The starting design is a nanobody (VHH) modelled against a DUF3016 domain-containing protein from Pseudoalteromonas.

Target sequence: MKCLHVITLVCLSPLAALAGEANVTWRDFNDYRDVVPANESKAGYHKRIASQFEKHLSKLMAKAPDGYQLNITFDDIDLAGDVRFSMHDIRIVKPIFFPRLKISYTLTDNNGAIVAQAQEKVLKDLSFMDRVRTGRDSEFYYDKRLLSAWYKNEIAAKEQG

Starting nanobody: ELQLVESGGGLVQAGGSLTVSCAASGRISRIDFMGWSRQAPGKERELVAGIDDDGDIYYADTVKGRFTISRDNAKNTLYLQMNSLKPEDTAMYYCAALVRDSRGYNYLYWGQGTQVTVSG

Here is the predicted structure of the unmutated complex.
């Protein structure tokens, strides 16, 4: 990294202020219903879940009006699928292993006024395998799709008005 | 251990109705989901209806409007009322329960199944 005028580079950072932000609070991952790793460490897996969910929520909020803030806590997580220890120690996705998230959140506008909120709201998709997967296949696809559906139905509408 | 025993299967004419039951006994601890899956010869097992621990209900599109799932907590019994039966509903119907242990791992228990045959 070269020695630059830090002041000059700081002038370029305002581009991130053109969209909404998501701020995520996590509980102790050991208290969540199902965030069990297959063949890897708990610490590494939990860190990856947090990173993936934070990136996804930030992507959703990138479409929000400037200054909007989503403050969200994951009260519980039950990832789609189930870890099979009797065979391969892998996460198996079948219709009975539906995703379930519990969230508490506050959405504020650019003046700090609350435009949406909920406490311990349960999101679930018991029909998650009945629909064709769309877009690029990615880790935690069904769980992220559950968050996207919630955002579209409950958050995006409130941003309009 | 959780035991699931199905009953009520049989032969029924197309357009008819049938109710299958699943009695749960033994160690009944944290059950996250109970449901009915069916398996026709040469086909994969298909989840057709279920109830989660919050009481939310799932139906497969192939049975919506025709099948009704219910639970009697006093009897620890799950029911599936099947109306307007079609030959393609012919299958072995299995009761399933998803139980979570103290470590957070899920265990899926199955009954032995009850045969439903729809003729005509």
């Amino acid at each position: 990294m070269k020695c630059l005028h830090v002041i000059t580079l700081v002038c370029l950072s305002p581009l991130a202020a053109l969209a909404g932000e998501a701020n995520v609070t996590w509980r102790d991952f050991n208290d969540y219903r199902d965030v069990v790793p297959a063949n890897e460490s708990k610490a590494g897996y939990h860190k990856r879940i947090a990173s993936q969910f934070e990136k996804h929520l930030s992507k959703l909020m990138a479409k929000a009006p400037d200054g909007y803030q989503l403050n969200i806590t994951f009260d519980d997580i039950d990832l789609a699928g189930d870890v099979r220890f009797s065979m391969h120690d892998i996460r198996i996705v079948k219709p009975i292993f539906f995703p379930r998230l519990k969230i508490s959140y506050t959405l504020t506008d650019n003046n700090g006024a609350i435009v949406a909120q909920a406490q311990e709201k349960v999101l679930k998709d018991l029909s998650f395998m009945d629909r064709v997967r769309t877009g690029r296949d990615s880790e935690f696809y069904y769980d992220k799709r559950l968050l996207s559906a919630w955002y579209k139905n409950e958050i995006a509408a409130k941003e309009q008005g | 251990e959780l035991q699931l025993v199905e009953s009520g299967g049989g032969l029924v004419q197309a357009g008819g109705s049938l109710t299958v039951s699943c009695a749960a006994s033994g160690r009944i601890s944290r059950i996250d989901f109970m449901g009915w899956s069916r398996q026709a010869p040469g086909k994969e097992r298909e989840l057709v209806a279920g109830i989660d621990d919050d009481g939310d209900i799932y139906y497969a599109d192939t049975v919506k409007g025709r099948f009704t799932i219910s639970r009697d907590n006093a009897k620890n019994t799950l029911y599936l009322q099947m109306n307007s039966l079609k030959p393609e509903d012919t299958a072995m119907y299995y009761c399933a329960a998803l139980v979570r242990d103290s470590r957070g791992y899920n265990y899926l228990y199955w009954g032995q199944g009850t045969q439903v045959t729809v003729s005509g």

Every structure and every effect on binding described here comes from computation, not experiment. Numbering runs sequentially along each chain, without an antibody scheme.

The binder's Phe33, Leu47, Leu98 and Leu108 cover a hydrophobic target loop running from Pro95 to Phe98. In CDR2, Asp52, Asp54 and Asp56 form salt bridges with target Lys124, while Tyr58 lies against target Leu126, Ser127 and Asp130. CDR3 reaches target Arg33, Asp78 and Asp82. This design is the first running best.

## Variant 1: Asp32Leu + Tyr58Val

Asp32 in CDR1 only grazes target Arg33, whereas binder Tyr58 rests on target Leu126, Ser127 and Asp130 and hydrogen-bonds to that aspartate. The variant ranks far below the start. The model cannot place it reliably, so contacts cannot divide the blame between the replacements.

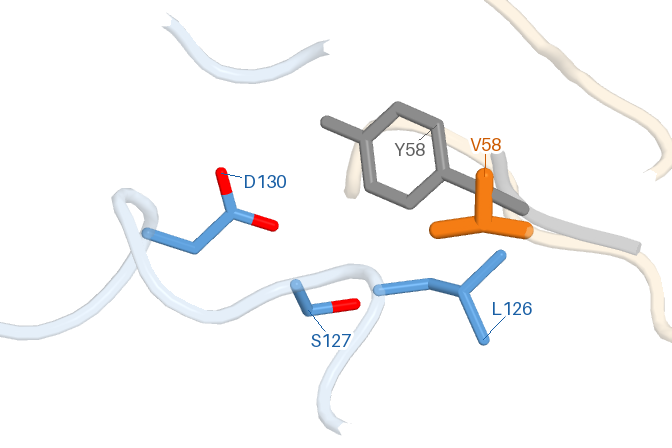
Tyr58Val is shown with the old side chain in gray, the new one in orange, and target Leu126, Ser127 and Asp130 in blue. These views use one predicted model apiece and draw its polar contacts as dashes; the text counts only contacts that most of the models share.

## Variant 2: Arg30Ser + Tyr58Val

The same tyrosine replacement now accompanies a change at CDR1 Arg30, which sits near the similarly charged target Arg33. This pair scores far below the start and has no dependable pose. Any relief of repulsion appears insufficient to offset the accompanying loss.

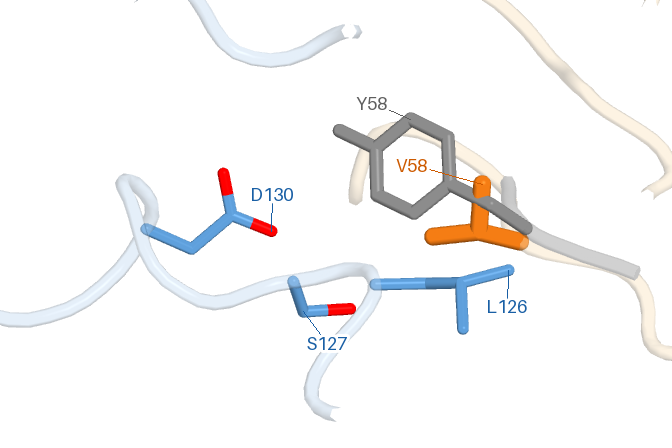
Tyr58Val appears beside target Leu126, Ser127 and Asp130.

## Variant 3: Tyr58Val

Here the only change is to the binder tyrosine that spans target Leu126, Ser127 and Asp130. By the model, the variant is far less likely to bind than the start, and its placement is uncertain. This replacement alone could therefore account for both earlier results. Valine is probably too short to fill the ring's place, and it has no hydroxyl to offer target Asp130.

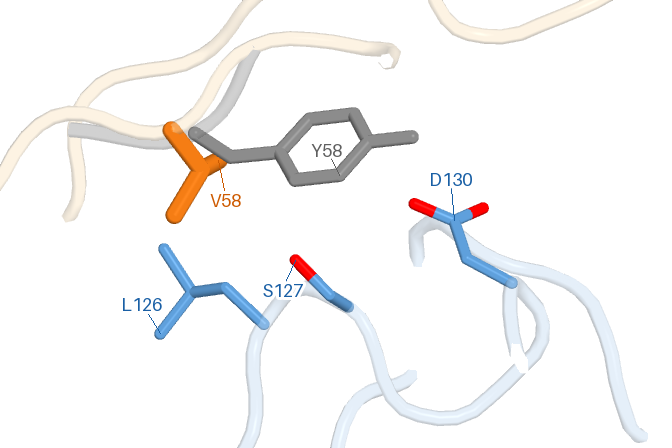
Tyr58Val is laid onto the earlier design's pose, with target Leu126, Ser127 and Asp130.

## Variant 4: Tyr58His + Arg100Glu

Binder Tyr58 hydrogen-bonds to target Asp130, while binder Arg100 in CDR3 pairs with target Asp78 and leans on target Arg33 despite their shared charge. The variant greatly underperforms the start in silico. No trustworthy pose emerges. Histidine may lack the necessary reach, and glutamate may repel target Asp78, but the effects are not separated.

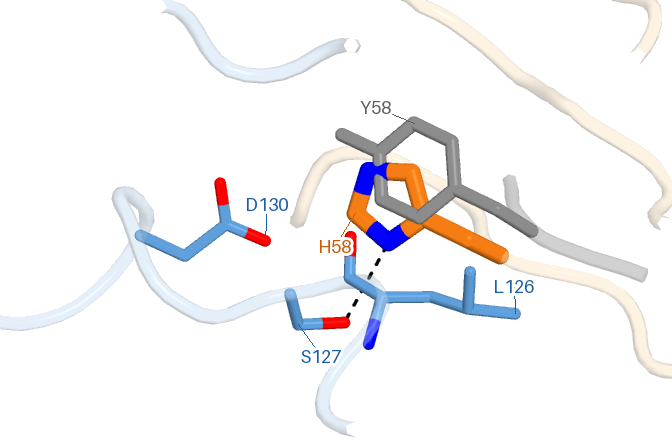
Tyr58His is drawn with target Leu126, Ser127 and Asp130.

## Variant 5: Asp53Tyr

Asp53 in CDR2 forms a salt bridge with the target's Arg100. The replacement is predicted to be harmless, with no real gain, and is not kept. The tyrosine finds no steady partner, while binder Asp32 gains a salt bridge to target Arg33 that may compensate.

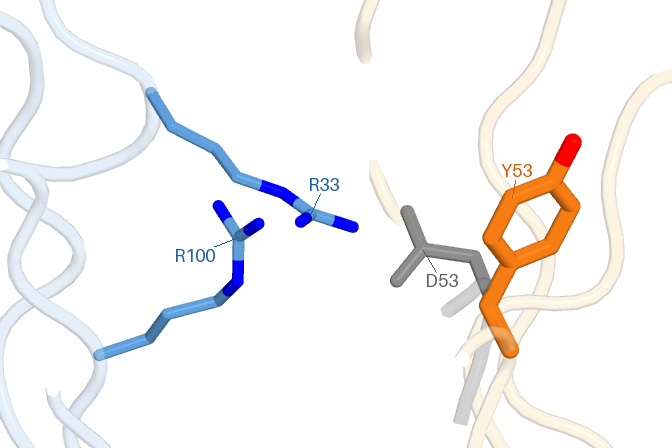
Asp53Tyr is shown with target Arg33 and Arg100.

## Variant 6: Asn106Asp

Asn106 in CDR3 touches and hydrogen-bonds to target Asp82. The variant ranks about level with the start, which remains the running best. The new aspartate still touches target Asp82 but loses the hydrogen bond and brings negative charge near both that residue and target Asp34. New contacts from binder Arg103 and Tyr107 to target Phe85 may balance the cost.

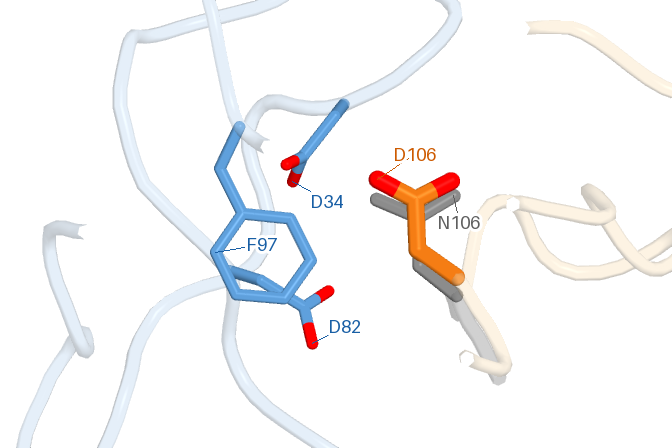
Asn106Asp is shown among target Asp34, Asp82 and Phe97.

## Variant 7: Asp56Tyr + Leu108Met

Asp56 in CDR2 pairs with target Lys124, and Leu108 in CDR3 rests against target Ile96. Together the replacements are predicted to be very harmful. The model settles on no reliable arrangement. Disrupting the acidic cluster around target Lys124 is a plausible cause, although the methionine could also contribute.

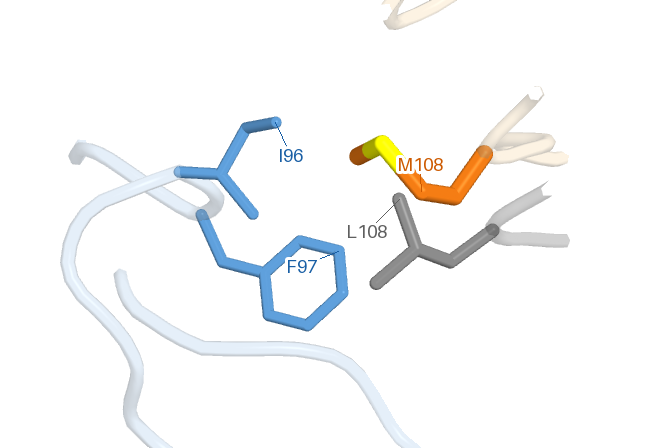
Leu108Met appears with target Ile96 and Phe97.

## Variant 8: Tyr58Trp

A larger aromatic replaces the binder tyrosine that contacts target Leu126, Ser127 and Asp130. The variant scores below the start, though less severely than with valine. Its pose is uncertain, but aromatic character alone seems insufficient: tryptophan has a different shape and puts its hydrogen-bond donor elsewhere.

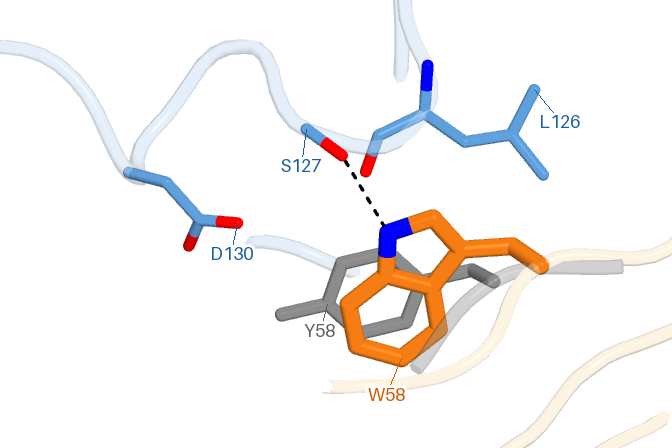
Tyr58Trp is drawn beside target Leu126, Ser127 and Asp130.

## Variant 9: Arg100Gln

Binder Arg100 is attracted to target Asp78 but lies against the positive target Arg33. The ranking hardly moves, and the start stays the running best. Glutamine keeps the contact with target Arg33, and binder Tyr58 loses its packing against target Asp130. Giving up both a repulsion and a salt bridge may be a roughly even trade.

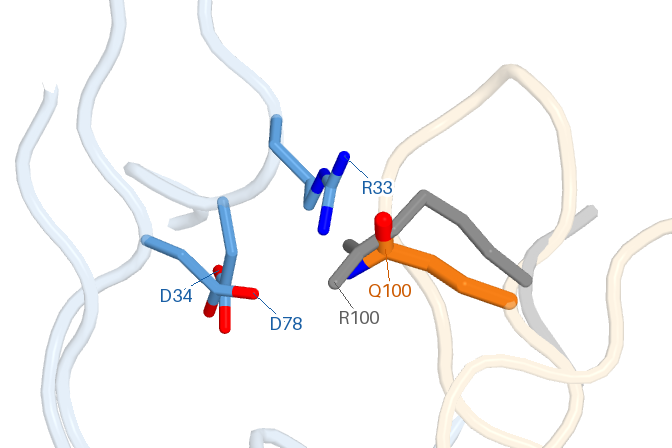
Binder Arg100Gln is shown with target Arg33, Asp34 and Asp78.

## Variant 10: Leu98Lys

Leu98 in CDR3 touches target Phe97. The variant outperforms the start in silico and becomes the running best. Lysine lies along target Ile96 and Phe97 and forms a salt bridge with target Asp78. It probably suits this boundary because its hydrocarbon stem preserves nonpolar contact while its charged tip reaches an acid. Elsewhere, binder Leu108 gains contact with target Phe97, and binder Asp53 loses its bridge to target Arg100.

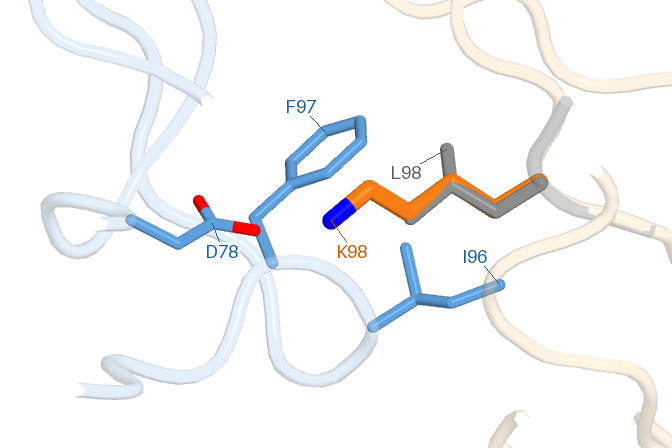
Leu98Lys is shown with target Asp78, Ile96 and Phe97.

## Variant 11: Tyr58Val

With Lys98 carried forward, binder Tyr58 still covers target Leu126, Ser127 and Asp130. Its replacement ranks far lower than the running best. Valine reaches only target Leu126, and other contacts disappear: binder Leu47 with target Pro95, binder Asp52 with target Phe98, and binder Asp54 with target Lys124. This suggests that the tyrosine helps seat this whole side of the interface.

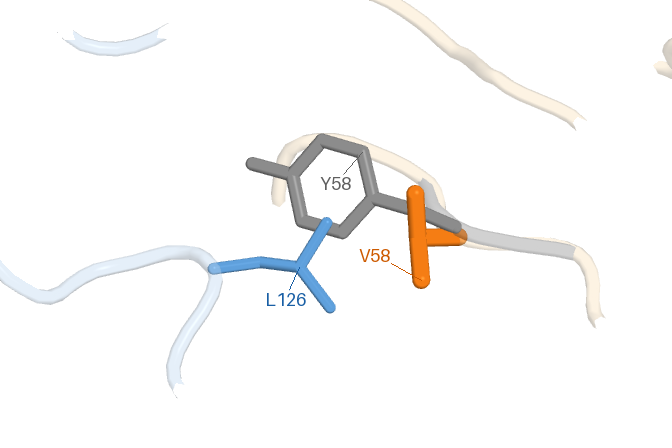
Tyr58Val is shown near target Leu126, with the old binder laid onto the new pose.

## Variant 12: Phe33Tyr + Asp53Asn

Phe33 in CDR1 sits against target Ile96 and Phe98, and binder Asp53 now pairs with target Arg33. The variant scores about the same as the running best and is not retained. Tyrosine preserves the ring contacts, while asparagine has no consistent partner. Binder Arg100 gains a hydrogen bond to the backbone of target Arg33, perhaps offsetting the lost salt bridge.

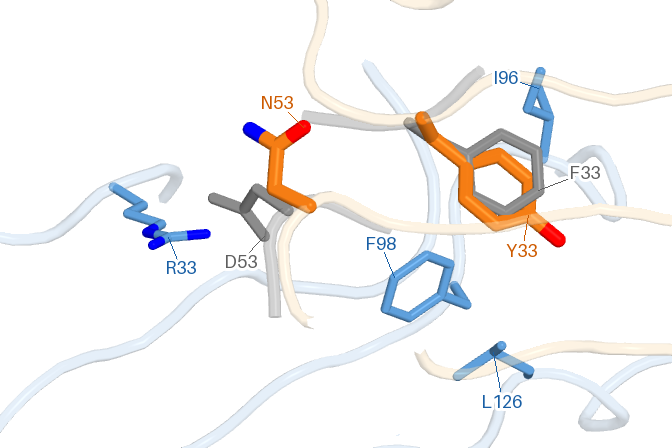
Phe33Tyr + Asp53Asn is drawn with target Arg33, Ile96, Phe98 and Leu126.

## Variant 13: Asn106Lys

Binder Asn106 hydrogen-bonds to target Asp82, within an acidic patch. By the model, the variant is more likely to bind, so Lys106 joins Lys98 in the running best. The new lysine touches target Asp82, forms salt bridges with target Asp34 and Asp78, and hydrogen-bonds to the backbone of target Gly81. Binder Lys98 trades its bridge to target Asp78 for a hydrogen bond to the backbone of target Ile96. Reach and positive charge likely explain a gain that aspartate does not deliver, despite target Arg91 nearby.

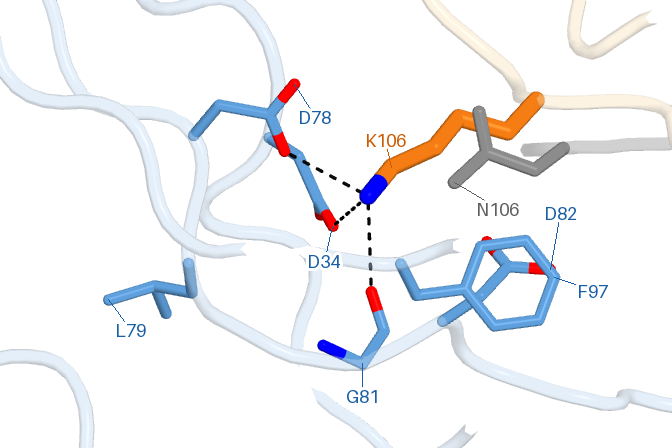
Asn106Lys is shown among target Asp34, Asp78, Leu79, Gly81, Asp82 and Phe97.

## Variant 14: Tyr58Val

In the design with both lysines, binder Tyr58 contacts target Leu126 and Ser127 and hydrogen-bonds to target Asp130. The replacement is predicted to be strongly harmful. Valine retains only target Leu126, and binder Leu47 parts from target Pro95. The added CDR3 contacts apparently cannot stand in for the tyrosine.

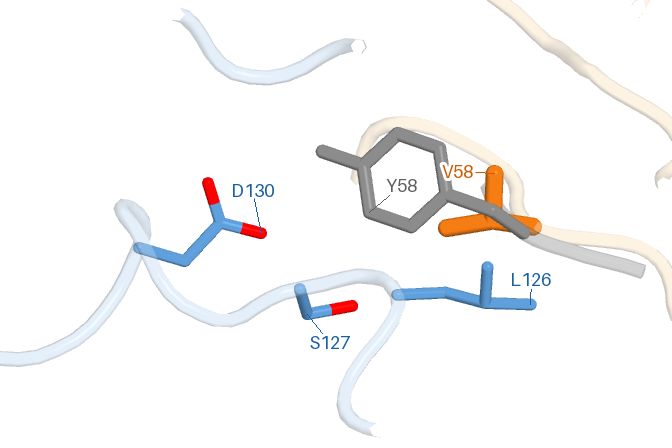
Tyr58Val is drawn with target Leu126, Ser127 and Asp130.

## Variant 15: Asp53Glu + Arg100Gln

Both binder residues face target Arg33: Asp53 forms a salt bridge with it, while Arg100 presses a like charge against it. The variant ranks higher and becomes the running best. Glutamate maintains the bridge, and glutamine both touches target Arg33 and hydrogen-bonds to its backbone. Binder Tyr105 and Lys106 gain contact with target Arg84 and Phe97, respectively, while binder Asp32 loses its bridge to target Arg33.

Removing the binder arginine may cost less now that it no longer pairs with target Asp78. However, Arg100Gln alone is neutral in the starting design, and neither replacement can be credited separately.

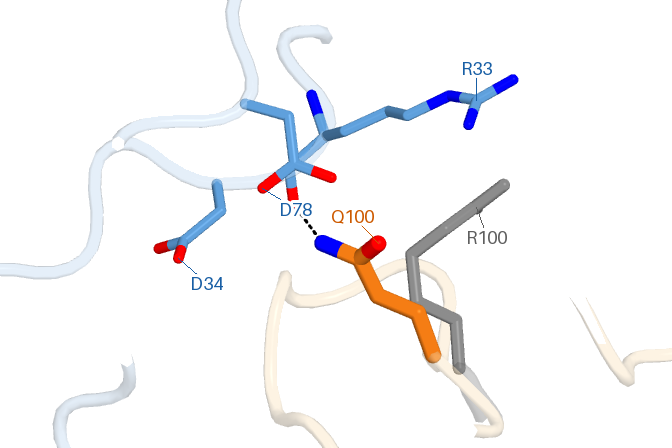
Binder Arg100Gln appears beside target Arg33, Asp34 and Asp78.

## Variant 16: Tyr58Leu + Leu108Gln

Binder Tyr58 meets target Leu126, Ser127 and Asp130, and binder Leu108 covers target Ile96 and Phe97. The variant scores below the running best. Leucine keeps target Leu126 and Ser127 but loses Asp130, while glutamine keeps only target Ile96. Binder Leu47 again leaves target Pro95. The missing hydrogen bond, the reduced nonpolar contact, or both could be responsible.

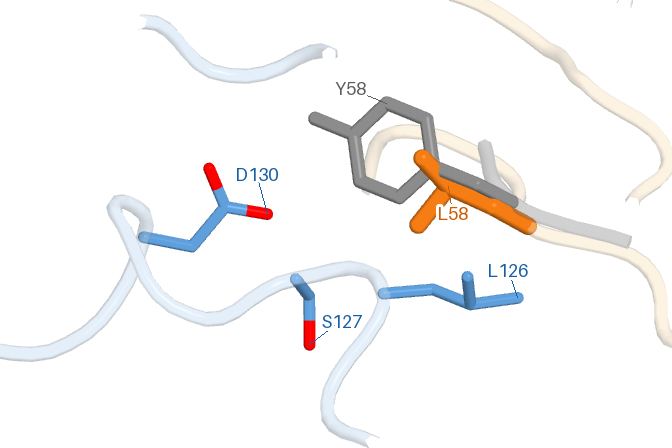
Tyr58Leu is shown with target Leu126, Ser127 and Asp130.

## The overall best and what the target favors

The best design is variant 15, carrying Asp53Glu + Leu98Lys + Arg100Gln + Asn106Lys. It ranks far above the start, and its interface is predicted with confidence.

Final nanobody: ELQLVESGGGLVQAGGSLTVSCAASGRISRIDFMGWSRQAPGKERELVAGIDEDGDIYYADTVKGRFTISRDNAKNTLYLQMNSLKPEDTAMYYCAAKVQDSRGYKYLYWGQGTQVTVSG

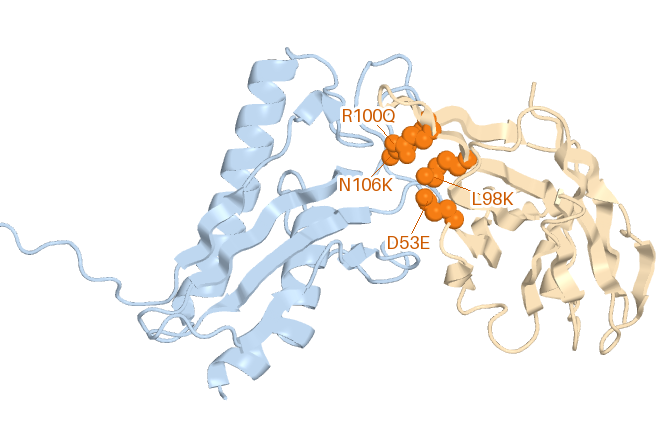
The whole final complex shows the target in pale blue and the binder in pale orange, with side chains that differ from the start as orange spheres.

The predictions favor tyrosine at binder position 58, with its ring against target Leu126 and Ser127 and a hydrogen bond to target Asp130. They also favor lysines at binder positions 98 and 106, where the target's hydrophobic loop meets its acidic patch. The best design covers that loop with Leu47, Leu108 and an aromatic residue at position 33, where tyrosine also appears tolerated.

Acidic residues at binder positions 52, 54 and 56 complement target Lys124. Near target Arg33, the favored combination is binder Glu53 with neutral Gln100, although both positions tolerate other side chains.

The main thing to avoid, by these predictions, is replacing binder Tyr58, since every variant that does so ranks lower. An acid at binder position 106 brings no predicted gain. Replacing binder Asp56 or Leu108, or placing an acid at binder position 100, also warrants caution, though that evidence comes only from combined replacements.